Scientist: The target is a winged helix-turn helix domain-containing protein from Propionibacteriaceae, possibly a single domain of it: MIDVTDEEVAILKRWKKRSDTLVLIRLKAEAILYMSRGVDIRIVADLVDRTGKTVNGWLADWKRERLASVVTGHAGN

The starting design is an 82-residue minibinder: SKQALYVLAEKDKQELKAFVKSLGSKKEKTERLDNSIKDVFDVLIVWLDDAETEKEQRDFKKNLPHRVRNLRNFIKREKAAE

Predicted complex (target, then binder):
Amino acid sequence: MIDVTDEEVAILKRWKKRSDTLVLIRLKAEAILYMSRGVDIRIVADLVDRTGKTVNGWLADWKRERLASVVTGHAGN
Amino acid sequence: SKQALYVLAEKDKQELKAFVKSLGSKKEKTERLDNSIKDVFDVLIVWLDDAETEKEQRDFKKNLPHRVRNLRNFIKREKAAE
Repeated sequence: MIDVTDEEVAILKRWKKRSDTLVLIRLKAEAILYMSRGVDIRIVADLVDRTGKTVNGWLADWKRERLASVVTGHAGN
Repeated sequence: SKQALYVLAEKDKQELKAFVKSLGSKKEKTERLDNSIKDVFDVLIVWLDDAETEKEQRDFKKNLPHRVRNLRNFIKREKAAE
């Protein structure tokens, strides 16, 4: 289970909800929220149609950069 | 309607929990899978709570069966791996 603050949850929900949000950003936000509730990462990977390696990468990026990891669209992430 | 979506999500959640019980897995695994189903649907309900527009509600209705299917398939794979 990963730590996500109430303020971060609110921001992730807004990003998931926005009509102009890129699919990747929506999936990352969804994945982080599942993991914050203690959902097994293997289940999370299946829920978002990605590999466990990919979701593990998202988790590592979150631990490093928090919200910034979700909205990145460039290689310097 | 939004109320109809809450009913649908609850029905899907209960069907998945019944599916887990029908597999006859060990008590510990059954409990972990039940808790995982609960945790997933808690997130889905948080998003349904925030779905204010008809488009957001339609998007939820469209996506819900995909999440249910993916979770059901995971549960089947967990059983097959026993």

Where do they meet?

Colleague: On a mostly helical target surface, where L33, Y34, V39, I43 and L47 offer nonpolar packing among the basic K13, K16, K17, R37 and R42 and the acidic E30, D46 and D49. The binder presents V40, D42, V43, V46, W47 and D50 from helix 2, E52 from a loop, and E56, R67, N70, F74, R77 and E78 from helix 3. All structures and binding outcomes here are computed estimates, and none has been measured.

Scientist: The first step is V43->D. Keep or toss, binding-wise?

Colleague: Toss; predicted binding worsens sharply. In helix 2, the binder's V43 rests against target L33, Y34 and R37, whereas the aspartate variant has no reliable docked arrangement. Burying a carboxylate in that largely nonpolar spot probably costs too much.

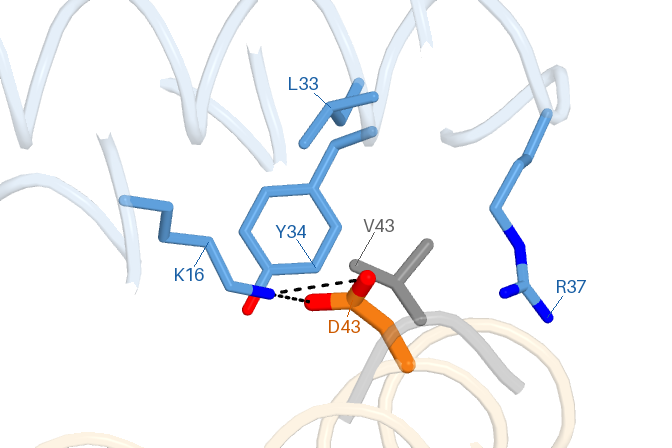
V43->D, with the old side chain in gray, the new in orange, and target K16, L33, Y34 and R37 in blue. Dashes in these pictures mark polar contacts in a single prediction; the discussion ignores those that don't recur across predictions.

Scientist: Is binding enhanced by the V40->W variant?

Colleague: No, it is predicted to be greatly diminished. One helical turn from position 43, the binder's V40 nestles against target V39 and L47. With tryptophan, the complex cannot be modelled confidently. Both residues are hydrophobic, so bulk is the likely problem.

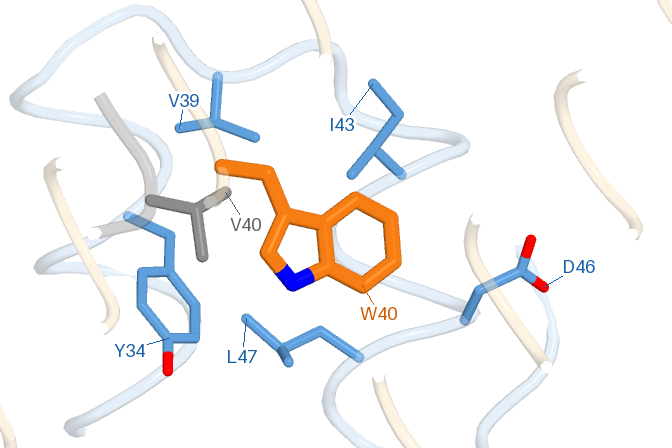
V40->W beside target Y34, V39, I43, D46 and L47.

Scientist: Explain what V46->R does to binding.

Colleague: It leaves predicted binding about unchanged. Arginine preserves this helix 2 position's packing against target K13, but brings positive charge near target R37, and binder W47 loses touch with target Y34. The starting design remains the incumbent, our best so far.

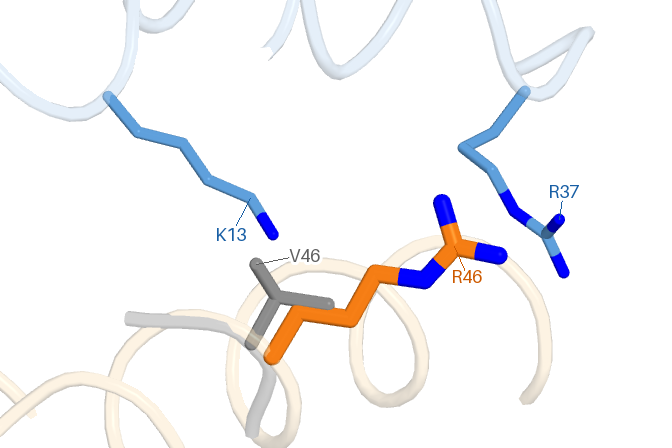
V46->R with target K13 and R37.

Scientist: W47->K: keep or toss?

Colleague: Toss; modelled binding is far worse. The binder's W47 spreads its ring across target K16, E30, L33 and Y34, and the lysine variant finds no convincing placement. Lysine presumably sacrifices that broad surface while adding charge beside target K16.

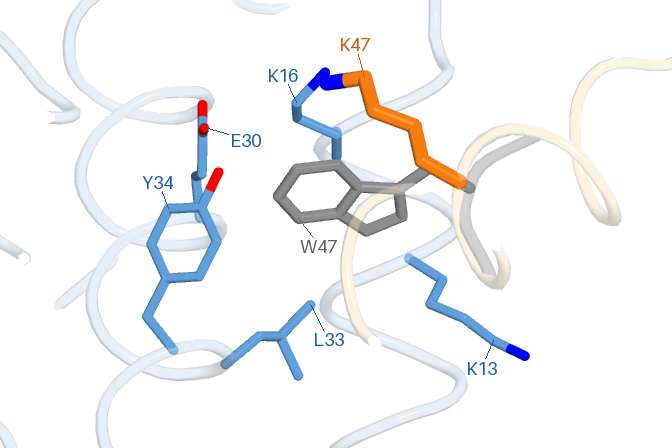
W47->K laid onto the earlier design's pose, with target K13, K16, E30, L33 and Y34.

Scientist: Does V43->W enhance binding?

Colleague: No, expected binding is diminished. Valine's fit against target L33, Y34 and R37 gives way to an uncertain complex. Since aspartate fares worse still, I infer that this position prefers something both nonpolar and compact.

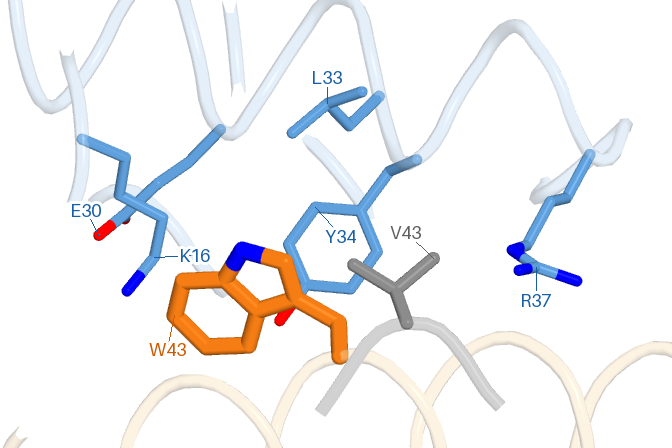
V43->W among target K16, E30, L33, Y34 and R37.

Scientist: What does W47->N do?

Colleague: It impairs predicted binding. No dependable binding mode replaces the ring's contacts with target K16, E30, L33 and Y34. Asparagine is neutral, so the trouble at this position seems to extend beyond charge to lost hydrophobic surface.

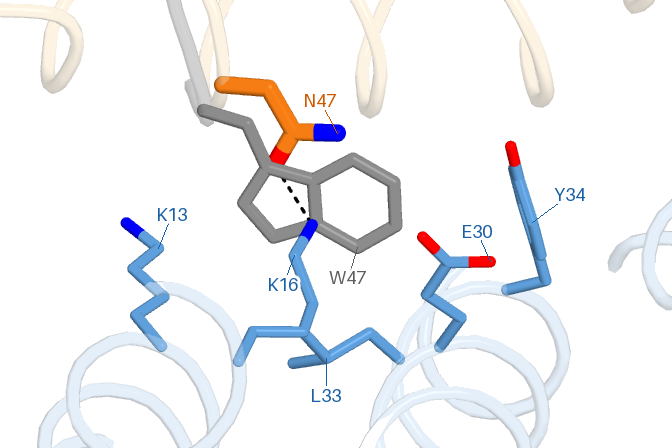
W47->N facing target K13, K16, E30, L33 and Y34.

Scientist: Keep or toss N70->K?

Colleague: Keep; predicted binding improves greatly, making this the incumbent. In helix 3, asparagine hydrogen-bonds to target D49 and the backbone of target D46 and L47. Lysine retains the packing against D46 and L47 and the backbone bond to L47, and forms a salt bridge with D49. A positive charge plausibly suits this acidic patch. Elsewhere, binder R67 gains a hydrogen bond to target Y34, while binder D42 and V46 lose their hold on target R37 and K13, respectively.

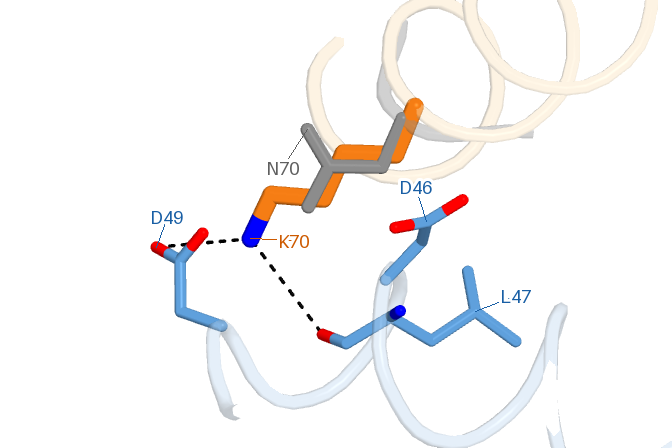
N70->K with target D46, L47 and D49.

Scientist: Is binding enhanced by adding D50->Q?

Colleague: No, it falls steeply in the prediction. The incumbent's D50, in helix 2, lies against target K13 and makes a salt bridge and a backbone hydrogen bond with target K17. Glutamine retains only the hydrogen bond. Binder E56 also loses its bridge to K17, and binder W47 slips off target E30 and Y34. The negative charge may help seat this whole region.

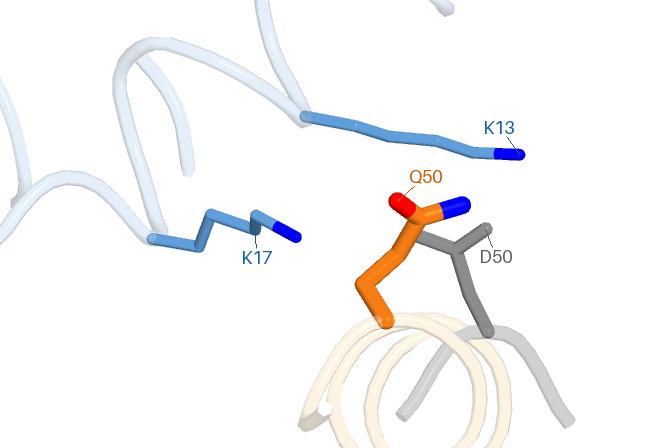
D50->Q near target K13 and K17.

Scientist: Explain what S36->Q/D39->A/V46->E does.

Colleague: It enhances modelled binding and becomes the incumbent. All three helix 2 positions previously only graze the target. Now Q36 hydrogen-bonds to the backbone of target G38 and D40 and lies along target V39, D40 and I43. Binder A39 meets target R37, and binder E46 and D42 form salt bridges with it. Binder D50 loses its bridge to target K17, and K70 its backbone bond. Longer reach and charge pairing could explain the gain, but no single mutation can take the credit.

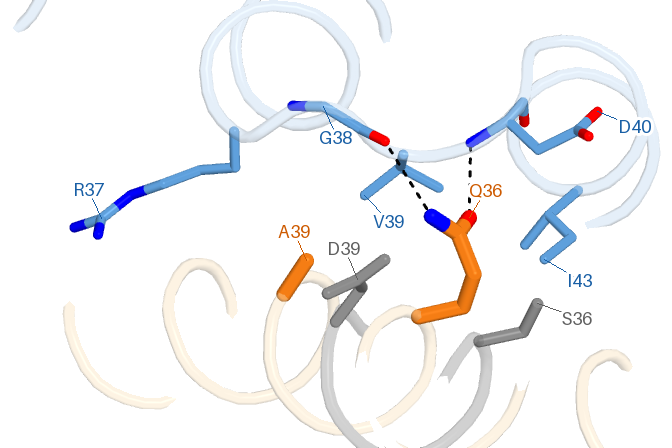
S36->Q/D39->A with target R37, G38, V39, D40 and I43.

Scientist: W47->L: keep or toss?

Colleague: Either; predicted binding is essentially unaffected, so the incumbent stays. In this design's model, tryptophan leans only on target K16, and leucine does likewise. Leucine may supply the nonpolar surface that lysine and asparagine lack, although those mutations sit in a different background.

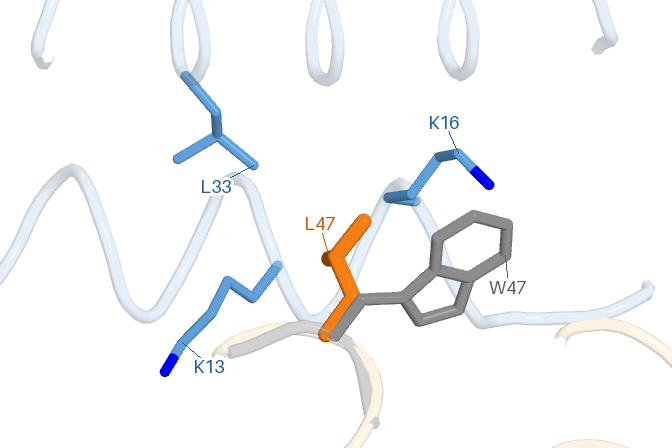
W47->L beside target K13, K16 and L33.

Scientist: Is binding enhanced by D42->M?

Colleague: No, it is computed to be essentially unaltered. This helix 2 position trades a salt bridge with target R37 for packing against it. Arginine offers a hydrocarbon stem as well as a charged tip, so either contact may serve.

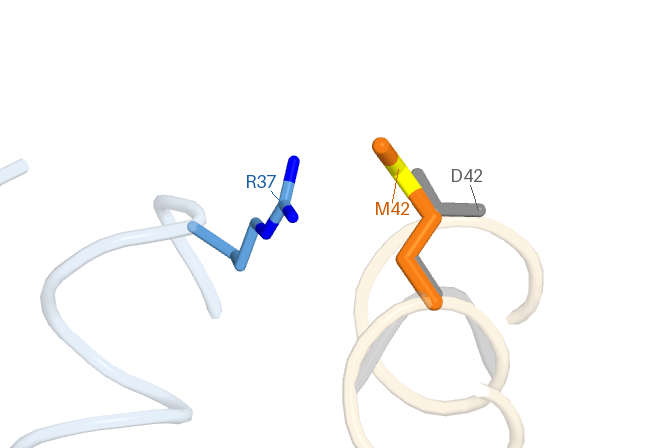
D42->M with target R37.

Scientist: What does A4->E/W47->L/R67->A do to binding?

Colleague: It leaves expected binding much the same. Position 4, in helix 1, has no lasting target contact either way. Leucine at 47 touches target K13 as well as K16. In helix 3, alanine gives up R67's salt bridge to target E30 and only brushes target L47, where arginine packs. That bridge appears dispensable, unless the other mutations compensate.

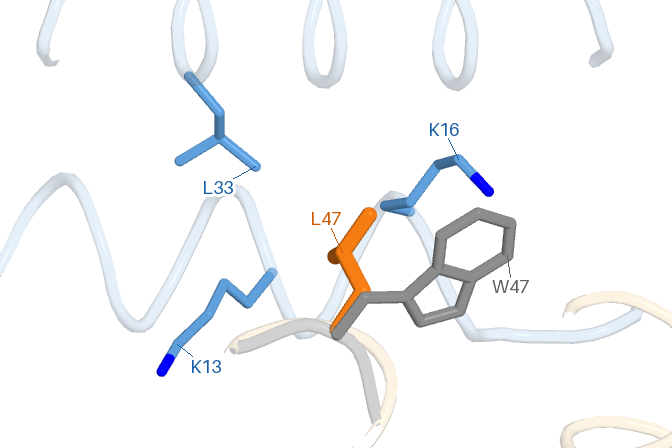
W47->L from this step, with target K13, K16 and L33.

Scientist: And D42->A/W47->L/R67->A, keep or toss?

Colleague: Either; modelled binding hardly moves, and none is carried forward. Alanine at 42 packs against target R37 in place of the salt bridge, position 47 shifts from target K16 to K13, and the bridge to target E30 disappears. Binder L71 picks up target I43, so new packing may offset the lost charge pairs.

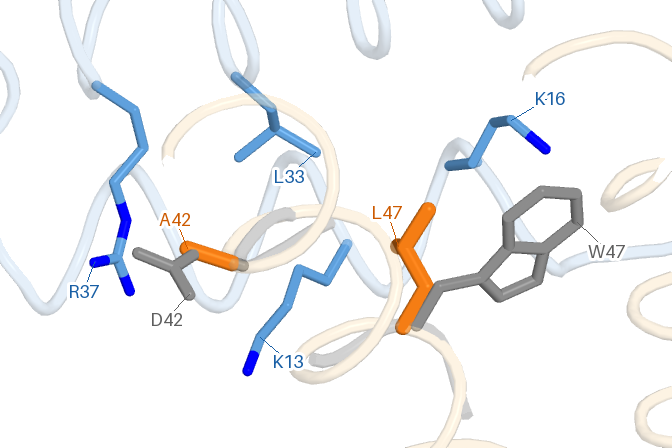
W47->L/D42->A with target K13, K16, L33 and R37.

Scientist: Does the E78->R variant bind better?

Colleague: No, about equally in the prediction, so E78 stays. A helix 3 salt bridge with target R42 becomes a meeting of like charges, while target K13 switches partners from binder D50 to E46. The contacts don't explain why the reversal is tolerated.

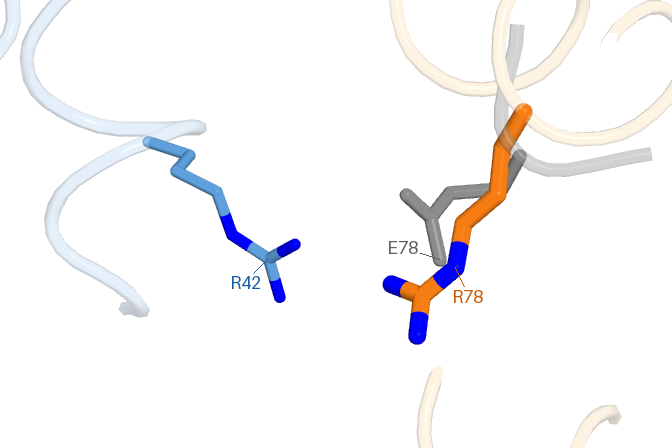
E78->R next to target R42.

Scientist: Explain what F60->W does.

Colleague: It enhances predicted binding and joins the incumbent. Neither ring at this helix 3 position touches the target consistently. Binder D50 moves its salt bridge from target K13 to K17, and binder V43 loses contact with target L33. The larger ring might adjust how the binder's helices sit together, but the contacts leave the cause open.

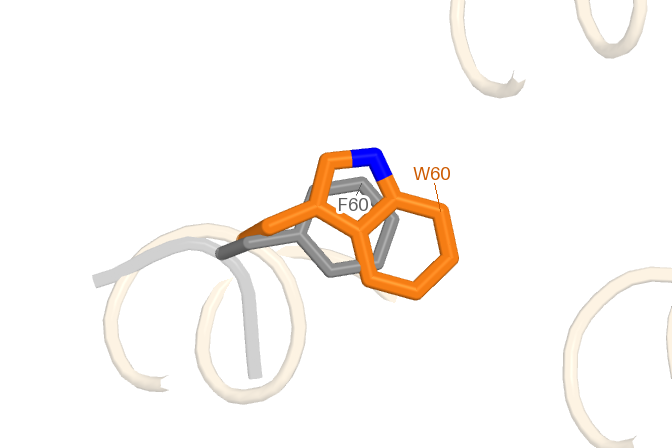
F60->W, with no target residue close enough to be drawn.

Scientist: D42->P/E46->L/W47->L: keep or toss?

Colleague: Toss; computed binding worsens. Positions 42 and 46 both surrender salt bridges to target R37, with proline resting against it and leucine 46 against target V9 and K13. The incumbent's W47 spans target K13, K16, E30, L33 and Y34, whereas leucine reaches only K16. Proline could also distort helix 2, and this step cannot separate these effects.

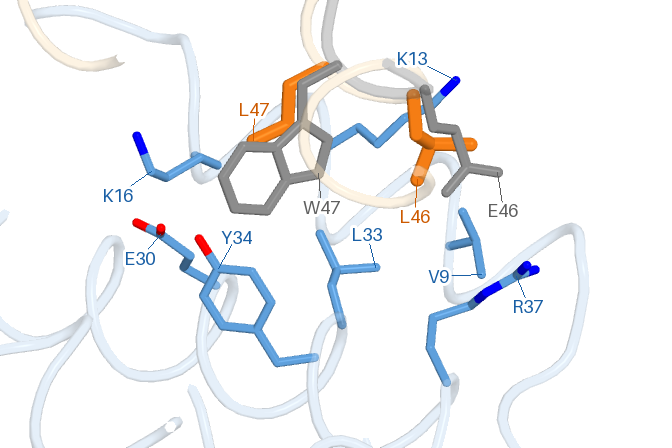
W47->L/E46->L among target V9, K13, K16, E30, L33, Y34 and R37.

Scientist: Is binding enhanced by D50->A?

Colleague: No, it is predicted to be diminished. Alanine keeps the backbone hydrogen bond to target K17 and packs against it, but cannot form the salt bridge. Binder W47 also withdraws from target E30, L33 and Y34. As with glutamine, removing the charge seems to unsettle the neighbouring ring.

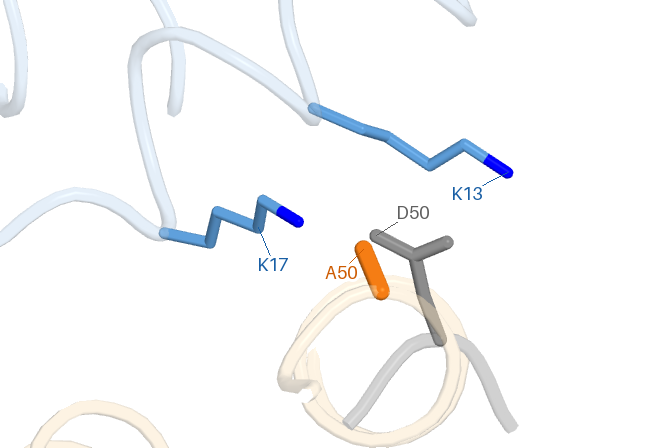
D50->A with target K13 and K17.

Scientist: What does D42->Y/E52->Q/F74->Q do?

Colleague: It severely impairs predicted binding, leaving no trustworthy model of the complex. In the incumbent, D42 pairs with target R37, loop residue E52 has no persistent partner, and F74 in helix 3 covers target R42 and I43. Losing that aromatic cover is a plausible cause, but no variant isolates it.

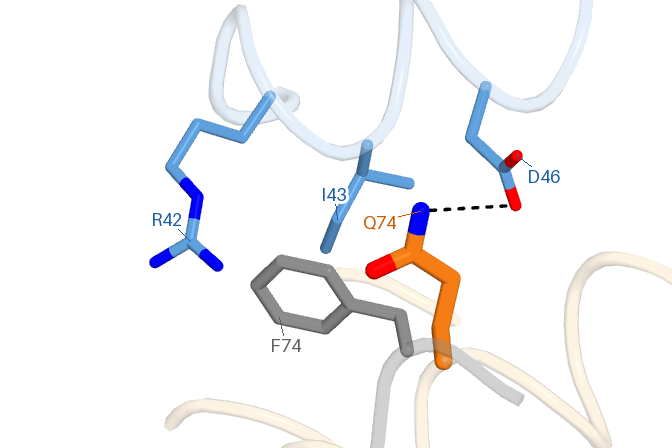
F74->Q beside target R42, I43 and D46.

Scientist: Which design comes out best overall?

Colleague: The one carrying S36->Q/D39->A/V46->E/F60->W/N70->K. It has a confidently modelled interface and is predicted to bind far better than the start: SKQALYVLAEKDKQELKAFVKSLGSKKEKTERLDNQIKAVFDVLIEWLDDAETEKEQRDWKKNLPHRVRKLRNFIKREKAAE

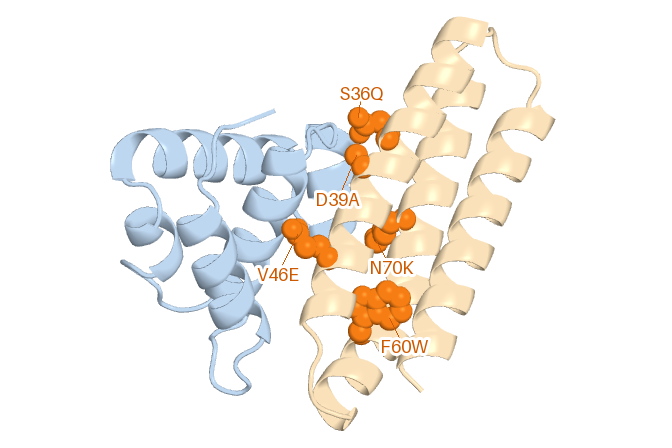
The whole final complex, with the target in pale blue, the binder in pale orange, and side chains that differ from the start as orange spheres.

Scientist: So what does this target want from a binder?

Colleague: The predictions favor a nonpolar centre on helix 2: compact valines at 40 and 43, facing target V39, L47 and Y34, and a sizeable hydrophobe at 47, where leucine can replace tryptophan in at least one background. Around it they favor matched charges, especially aspartate at binder 50 near target K13 and K17, and lysine at binder 70 near target D49. Binder Q36, A39 and E46 help as a group, W60 seems to help indirectly, and F74 is prudent to retain. Binder positions 42, 67 and 78 look more forgiving, despite their salt bridges.

They argue against tryptophan at binder 40 or 43, an acid at 43, polar replacements at 47, and neutralizing 50. Proline within helix 2 also deserves caution, though the evidence comes only from combined mutations.